The target is a bacterial phosphotyrosine protein phosphatase I domain-containing protein.

Target sequence: MNSLFICSRNQWRSPTAERVFAVGYGISTRSAGTSKHAKHRISAKDIAWADMIFVMEQKHKQNIKEKFPNQLQHKKVMVLDIPDDYHYMDEELIEILTEAMQPYLP

Starting minibinder sequence: SIIEEIKEALEELKKILLKLLAEVRKLNQIYDETGSKEIKEKIEELKEEAKEVRDIRKELKEILKELQ

Co-folded model of the target and the binder:
């Protein structure tokens, strides 16, 4: 299962999720951002690669659906509702992400 | 000991935080389908409660760090 994690700047929440779930779950992970200032800006290639897409907030879902309507037509986009209060690999962020991802992990 | 009591409080507050955020995710799905003003107001209320829990956990973690 190819899992794509999306937040705004691709600095804290989505890179944390990418790293945390990369090993031990039998899934492949990537991360991207919706902002033009993102470390890795989301592309159509990222969407094509993904089997499931996980966004940190509803606004991210709205943004990518506006930018990539055709590419997302048959893709599942899940909103995790992860607060924007954490730096990379924060212990509490990892706990919140792990709980939110439980329904989707093998 | 006081250290063990703080650790227990942090764990209980974590359970509360995770439950609040799970409810937010559930309500966001309902809001996505309905556009209900009442559901959106409840989501914002729960997010504020979650922030209060995060702030308390942060304070307790700082106290624990000073004691260890």
């Amino acid at each position: 299962m190819n899992s794509l994690f999306i937040c705004s700047r691709n600095q804290w929440r989505s890179p944390t999720a990418e790293r945390v779930f990369a090993v031990g779950y039998g899934i492949s992970t990537r991360s991207a951002g919706t902002s033009k200032h993102a470390k890795h800006r989301i592309s159509a290639k990222d969407i094509a690669w993904a089997d499931m897409i996980f966004v940190m907030e509803q606004k991210h879902k709205q943004n990518i659906k506006e930018k990539f309507p055709n590419q997302l037509q048959h893709k599942k986009v899940m909103v995790l509702d992860i607060p924007d209060d954490y730096h990379y690999m924060d212990e509490e962020l990892i706990e919140i992400l792990t709980e939110a991802m439980q329904p989707y992990l093998p | 000991s006081i250290i063990e009591e703080i650790k227990e409080a942090l764990e209980e507050l974590k359970k509360i935080l995770l439950k609040l955020l799970a409810e937010v995710r559930k309500l966001n799905q309902i809001y996505d389908e309905t556009g209900s003003k009442e559901i959106k107001e409840k989501i914002e209320e729960l997010k504020e409660e979650a922030k209060e829990v995060r702030d308390i956990r942060k304070e307790l973690k700082e106290i624990l760090k000073e004691l260890q």

However plausible they look, the structures and binding effects described here are computed predictions, not measurements.

## Variant 1: Asp32Glu

Asp32Glu, in the binder's first helix, is predicted to be neutral. Aspartate hydrogen-bonds to target Gln58 and forms a salt bridge with target Lys61, and glutamate does the same with a side chain one methylene longer. The starting design remains the parent, on which the next variant is built.

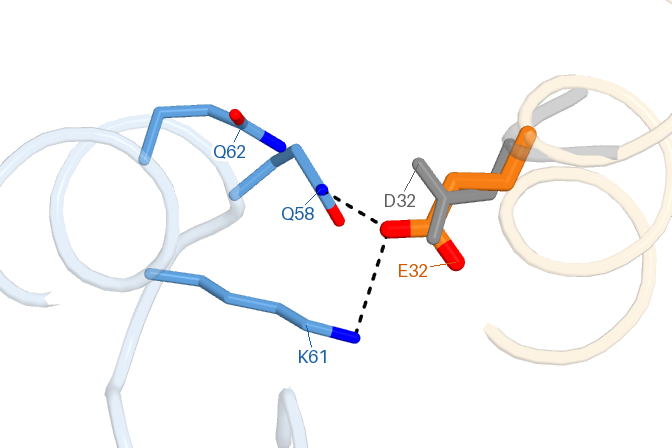
Asp32Glu, with the old side chain in gray, the new one in orange, and target Gln58, Lys61 and Gln62 in blue. Dashes in these pictures mark polar contacts in a single prediction; the discussion ignores those that don't recur across predictions.

## Variant 2: Lys14Leu

Lys14Leu outperforms the parent in silico. The first-helix lysine lies against target Glu95 and pairs with its charge. Leucine keeps the packing without the salt bridge, while binder Arg54 loses contact with target Tyr86. An exposed ion pair may be worth less here than a helix-friendly, less flexible side chain resting on the glutamate's carbons. This variant becomes the parent.

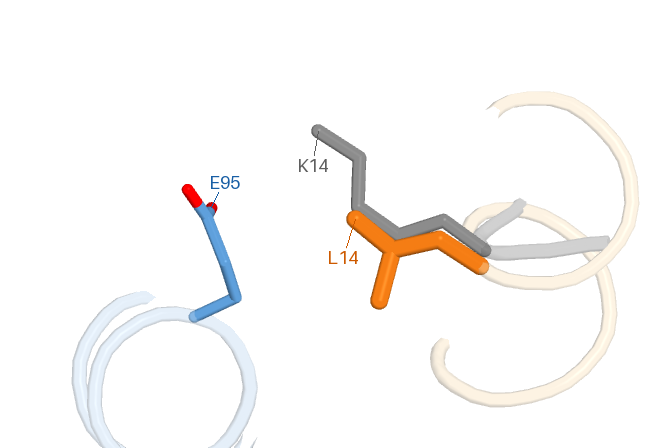
Lys14Leu beside target Glu95.

## Variant 3: Arg57Gln

With Arg57Gln, in the second helix, predicted binding is much weaker. The salt bridge to target Glu92 becomes a hydrogen bond, and binder Leu17 loses its contact with that glutamate. A new salt bridge from binder Lys58 to target Asp85 does not compensate, which suggests that this acidic spot prefers a positive charge at position 57.

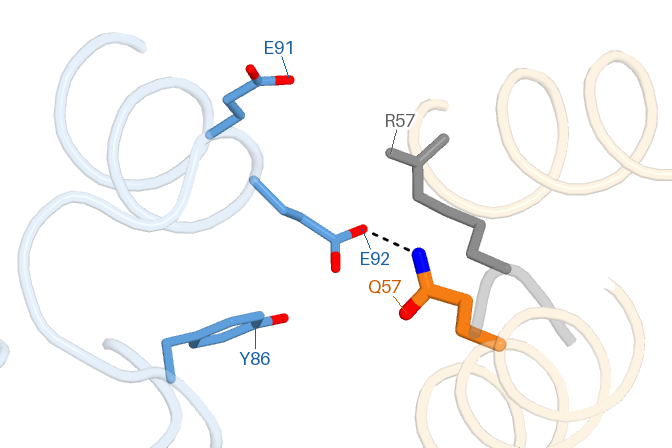
Arg57Gln with target Tyr86, Glu91 and Glu92.

## Variant 4: Leu14Asn

Leu14Asn is computed to be strongly unfavorable. Where leucine rests against target Glu95, asparagine only grazes it. Asparagine is polar and a poor helix former, so it probably gives up both nonpolar contact and some local stability.

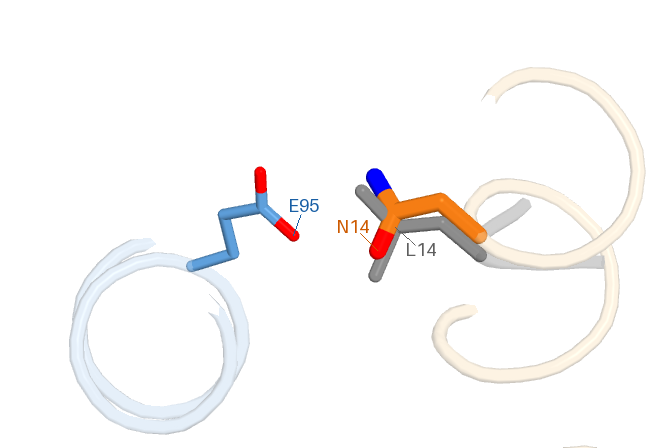
Leu14Asn next to target Glu95.

## Variant 5: Leu14Asp

Leu14Asp underperforms in silico by a wide margin. The complex cannot be modelled reliably, so there are no new contacts to compare. A likely cause is repulsion, since a carboxylate replaces the leucine that sits against target Glu95.

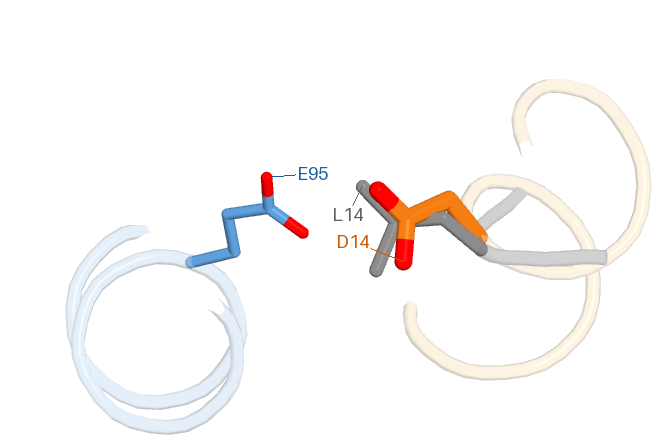
Leu14Asp and target Glu95.

## Variant 6: Leu18Lys/Asp32Glu

Together, Leu18Lys/Asp32Glu are predicted to be beneficial. In the first helix, binder Leu18 touches target Ile96 and Glu99. Lysine gives up Ile96, lies along Glu95 and Glu99, and forms a salt bridge with Glu95. Binder Asp32 hardly reaches target Gln58 and Lys61 in this parent, and glutamate restores the hydrogen bond and salt bridge there.

The earlier neutral result for Asp32Glu points toward the lysine, but it came from a parent whose aspartate was already engaged, so the credit cannot be cleanly divided. Both substitutions are carried forward.

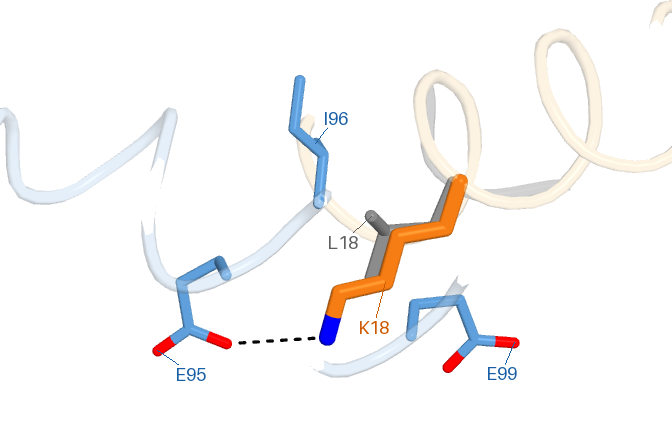
Leu18Lys with target Glu95, Ile96 and Glu99.

## Variant 7: Lys18Arg

Predicted binding is far weaker with Lys18Arg. Arginine retains the salt bridge to target Glu95 and the contact with Glu99, but no longer lies against Glu95. Its broad guanidinium group may fit less well than lysine's slim chain, though that modest difference hardly explains so large a drop.

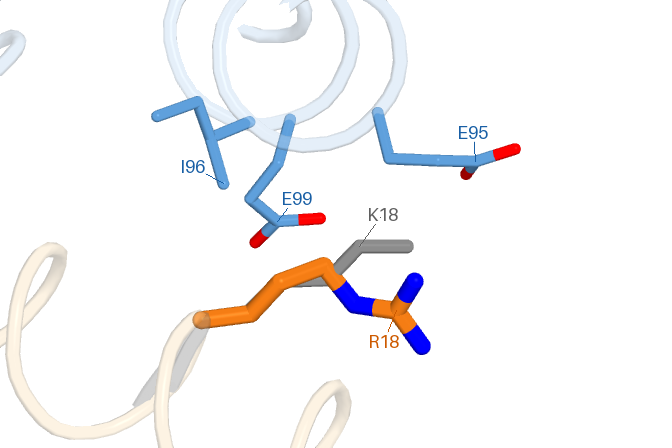
Lys18Arg with target Glu95, Ile96 and Glu99.

## Variant 8: Asn28Thr

Asn28Thr is computed to be favorable. Threonine preserves this first-helix position's hydrogen bond to target Asp81 and adds packing against target Gln58 and Val79, plausibly because it offers a methyl group alongside its hydroxyl. Binder Glu32 also settles against target Lys61, while binder Arg25 loses its hydrogen bond to the backbone of target Leu80. This is the new parent.

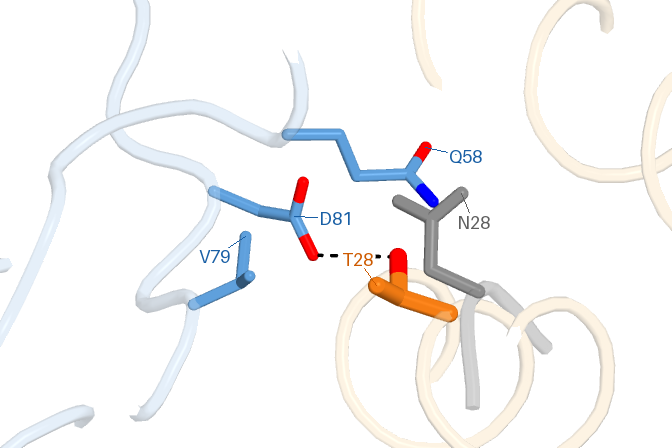
Asn28Thr among target Gln58, Val79 and Asp81.

## Variant 9: Arg25Glu

Arg25Glu is predicted to be highly deleterious. In the parent, this first-helix arginine stretches across target Leu80, Asp81 and Ala100. The variant yields no trustworthy bound structure, but placing a negative charge near Asp81 would be expected to cause repulsion.

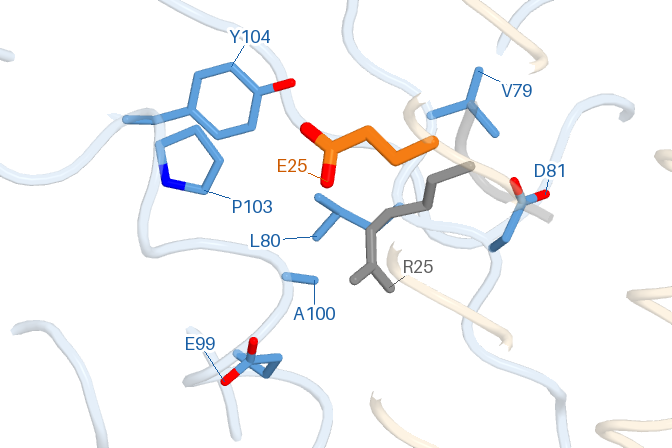
Arg25Glu with target residues including Leu80, Asp81, Glu99 and Ala100.

## Variant 10: Leu14Tyr

In silico, Leu14Tyr greatly underperforms the parent. Tyrosine still contacts target Glu95, but binder Lys18 loses its packing and salt bridge with that residue, and binder Leu17 comes off target Ile96. The ring seems too bulky to fit without disturbing its neighbors.

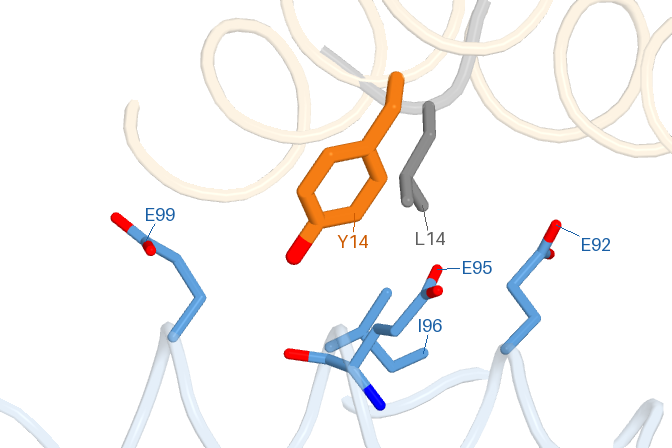
Leu14Tyr with target Glu92, Glu95, Ile96 and Glu99.

## Variant 11: Arg54Leu

Arg54Leu, in the second helix, is computed to be very unfavorable. Arginine touches target Tyr86, whereas leucine reaches Pro83 and Asp85 in the same loop as well. Elsewhere, however, binder Leu14 leaves target Glu95, and binder Leu17 leaves target Glu92 and Ile96. Drawing closer to the loop may tilt the binder away from the target helix, so a local gain needs checking against the whole interface.

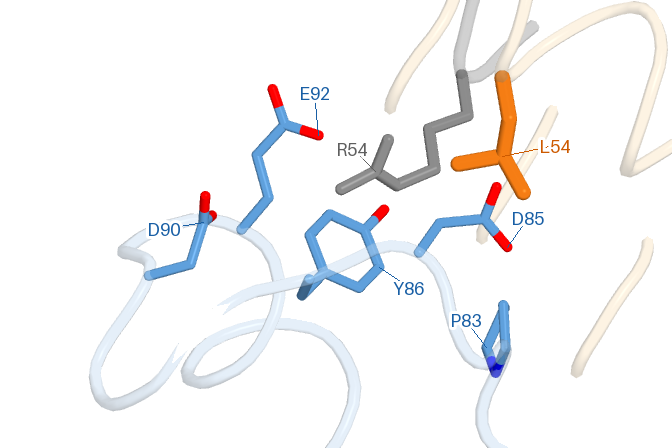
Arg54Leu with target residues including Pro83, Asp85 and Tyr86.

## Variant 12: Lys18Arg with Thr28

Lys18Arg, now on the parent containing Thr28, is predicted to be deleterious, though less severely than before. Arginine keeps only the contact with target Glu99, losing lysine's packing and salt bridge with Glu95. Packing against Glu95 disappears in both backgrounds, suggesting that shape matters here as well as charge.

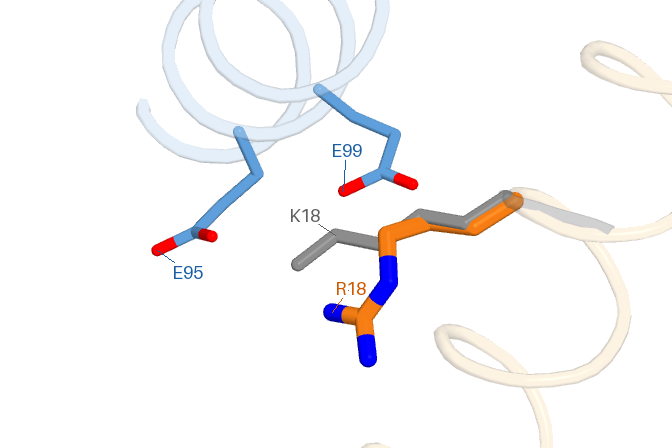
Lys18Arg beside target Glu95 and Glu99.

## Variant 13: Leu10Ile/Leu14Lys

With Leu10Ile/Leu14Lys, predicted binding is much weaker. Neither side chain at binder position 10 makes lasting contact with the target. The restored Lys14 lies against target Glu95 and forms a salt bridge with it, and binder Arg57 also pairs with Glu95. Meanwhile binder Lys18 loses its hold on Glu95, and binder Lys61 loses its bridge to target Glu92. The positive groups may be competing for one carboxylate, although a cost from isoleucine cannot be excluded.

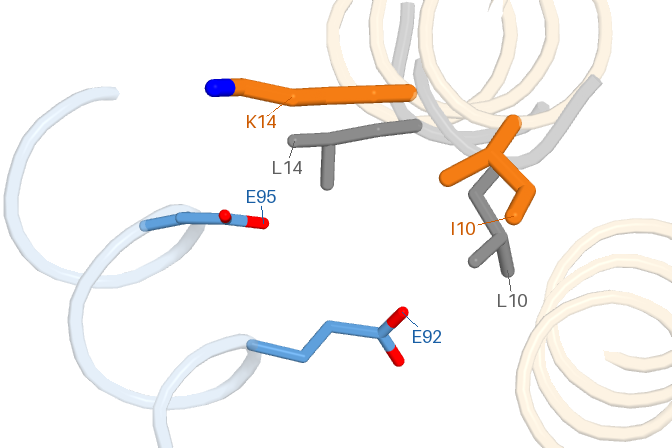
Leu10Ile/Leu14Lys with target Glu92 and Glu95.

## Variant 14: Leu17Val/Arg57Ala

Leu17Val/Arg57Ala underperforms in silico. Binder Leu17 sits against target Glu92 and Ile96, while the shorter valine merely brushes Ile96. Alanine at 57 removes arginine's salt bridge to Glu92 and makes no consistent contact of its own. Binder Leu14 spreads onto Glu92 and Ile96, and binder Lys58 meets target Asp85, without making up the loss. Either truncation could be responsible.

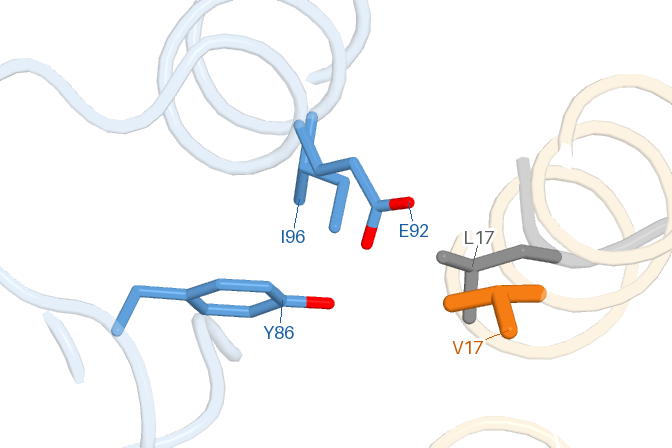
Leu17Val with target Tyr86, Glu92 and Ile96.

## Variant 15: Arg25Met

Arg25Met is computed to be strongly unfavorable. Methionine preserves the contacts with target Leu80 and Ala100 but not Asp81, and binder Thr28 slips off target Gln58. Since methionine mimics arginine's nonpolar stem, the charged tip near Asp81 probably matters, even though the parent shows no salt bridge there.

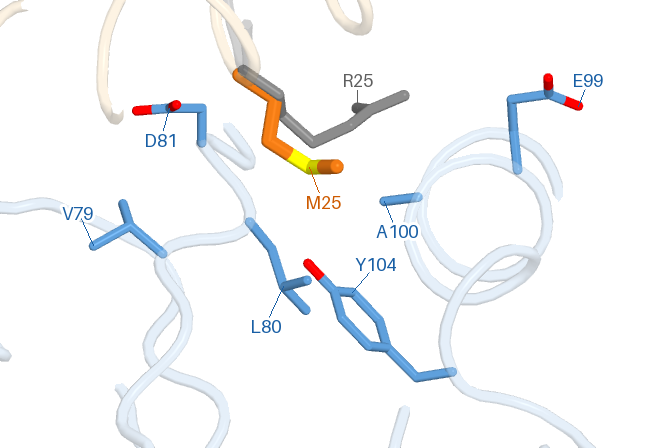
Arg25Met with target residues including Leu80, Asp81 and Ala100.

## Variant 16: Arg25Phe

Arg25Phe leaves predicted binding far weaker than the parent's. No dependable placement on the target emerges, so its contacts are unknown. A rigid, uncharged ring is presumably a poor replacement for a flexible arginine spanning target Leu80, Asp81 and Ala100.

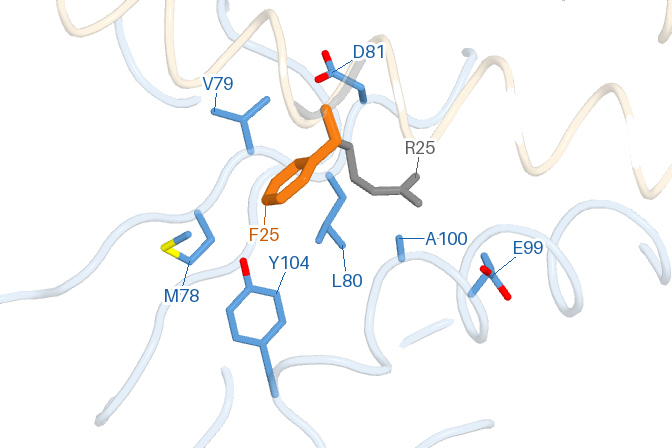
Arg25Phe laid onto the parent's pose, with target residues including Leu80, Asp81, Ala100 and Tyr104.

## Variant 17: Leu17Ile

Leu17Ile is predicted to be neutral. Isoleucine keeps the hydrophobic contact with target Ile96 but loses Glu92. Binder Lys61 switches its salt bridge from target Glu92 to Glu91, which binder Arg57 now engages too. A nonpolar side chain of the same size appears sufficient, perhaps helped by the neighboring acid. The parent keeps Leu17.

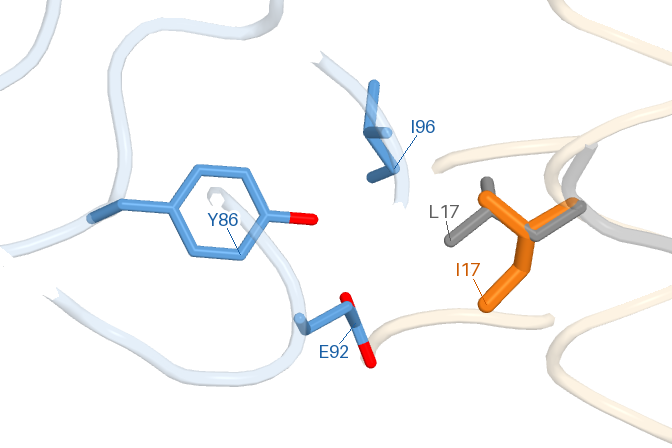
Leu17Ile with target Tyr86, Glu92 and Ile96.

## Variant 18: Leu21Ala

Leu21Ala underperforms heavily in silico. Leucine reaches from the first helix to target Ile96, whereas alanine is too short to stay in contact. Binder Thr28 also loses target Gln58. Binder Arg25 gains a salt bridge with target Glu99, but that apparently cannot replace the lost packing.

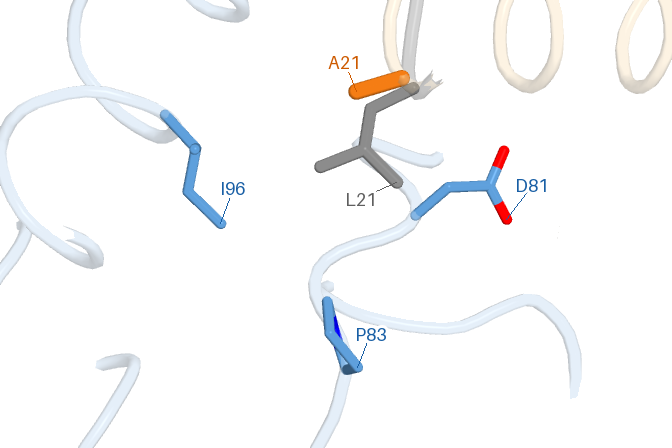
Leu21Ala with target Asp81, Pro83 and Ile96.

## Variant 19: Leu14Met/Leu17Gln

Leu14Met/Leu17Gln is computed to be unfavorable. Methionine extends position 14's contact from target Glu95 to Glu92 and Ile96. Glutamine trades Leu17's packing against Glu92 and Ile96 for hydrogen bonds to target Tyr86 and Glu92. Putting a polar amide beside Ile96 may cost more than those bonds return, but neither substitution is tested alone, and neither is kept.

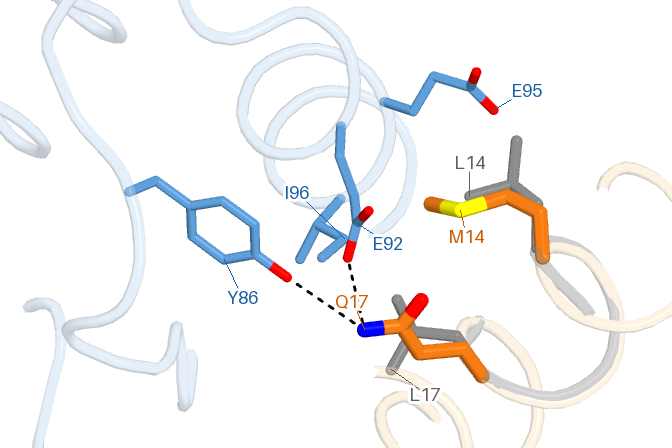
Leu14Met/Leu17Gln with target Tyr86, Glu92, Glu95 and Ile96.

## The resulting design

The best design is variant 8, which carries Lys14Leu/Leu18Lys/Asn28Thr/Asp32Glu and far outperforms the starting design in silico.

Final sequence: SIIEEIKEALEELLKILKKLLAEVRKLTQIYEETGSKEIKEKIEELKEEAKEVRDIRKELKEILKELQ

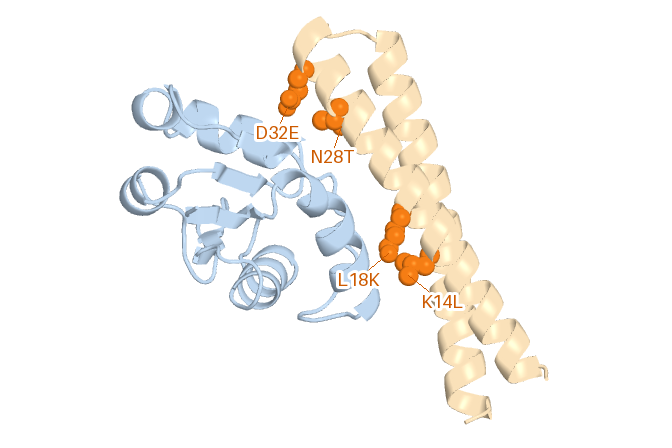
The final complex, with the target in pale blue, the binder in pale orange, and the side chains that differ from the start as orange spheres.

## What this target wants

Along the target helix bearing Glu92, Glu95, Ile96 and Glu99, the predictions favor aliphatic packing flanked by positive charge. On the binder, that means leucine at 14 and 21, leucine or isoleucine at 17, lysine at 18 for target Glu95, and arginine at 57 for target Glu92. Binder Lys61 also pairs with Glu92, though it is never varied.

Around the target's Val79 to Tyr86 stretch, they favor arginine at binder positions 25 and 54, and threonine at 28 to combine a hydrogen bond with packing. An acid at binder position 32 meets target Lys61, with no clear advantage for glutamate on its own.

The predictions argue against polar, charged or aromatic residues at 14, arginine at 18, alanine at 21, and removing the positive charge at 25, 54 or 57. Smaller or polar residues at 17 look doubtful too, although they appear only in paired substitutions. Above all, they suggest avoiding a new contact or salt bridge that comes at the expense of packing against target Glu95 and Ile96.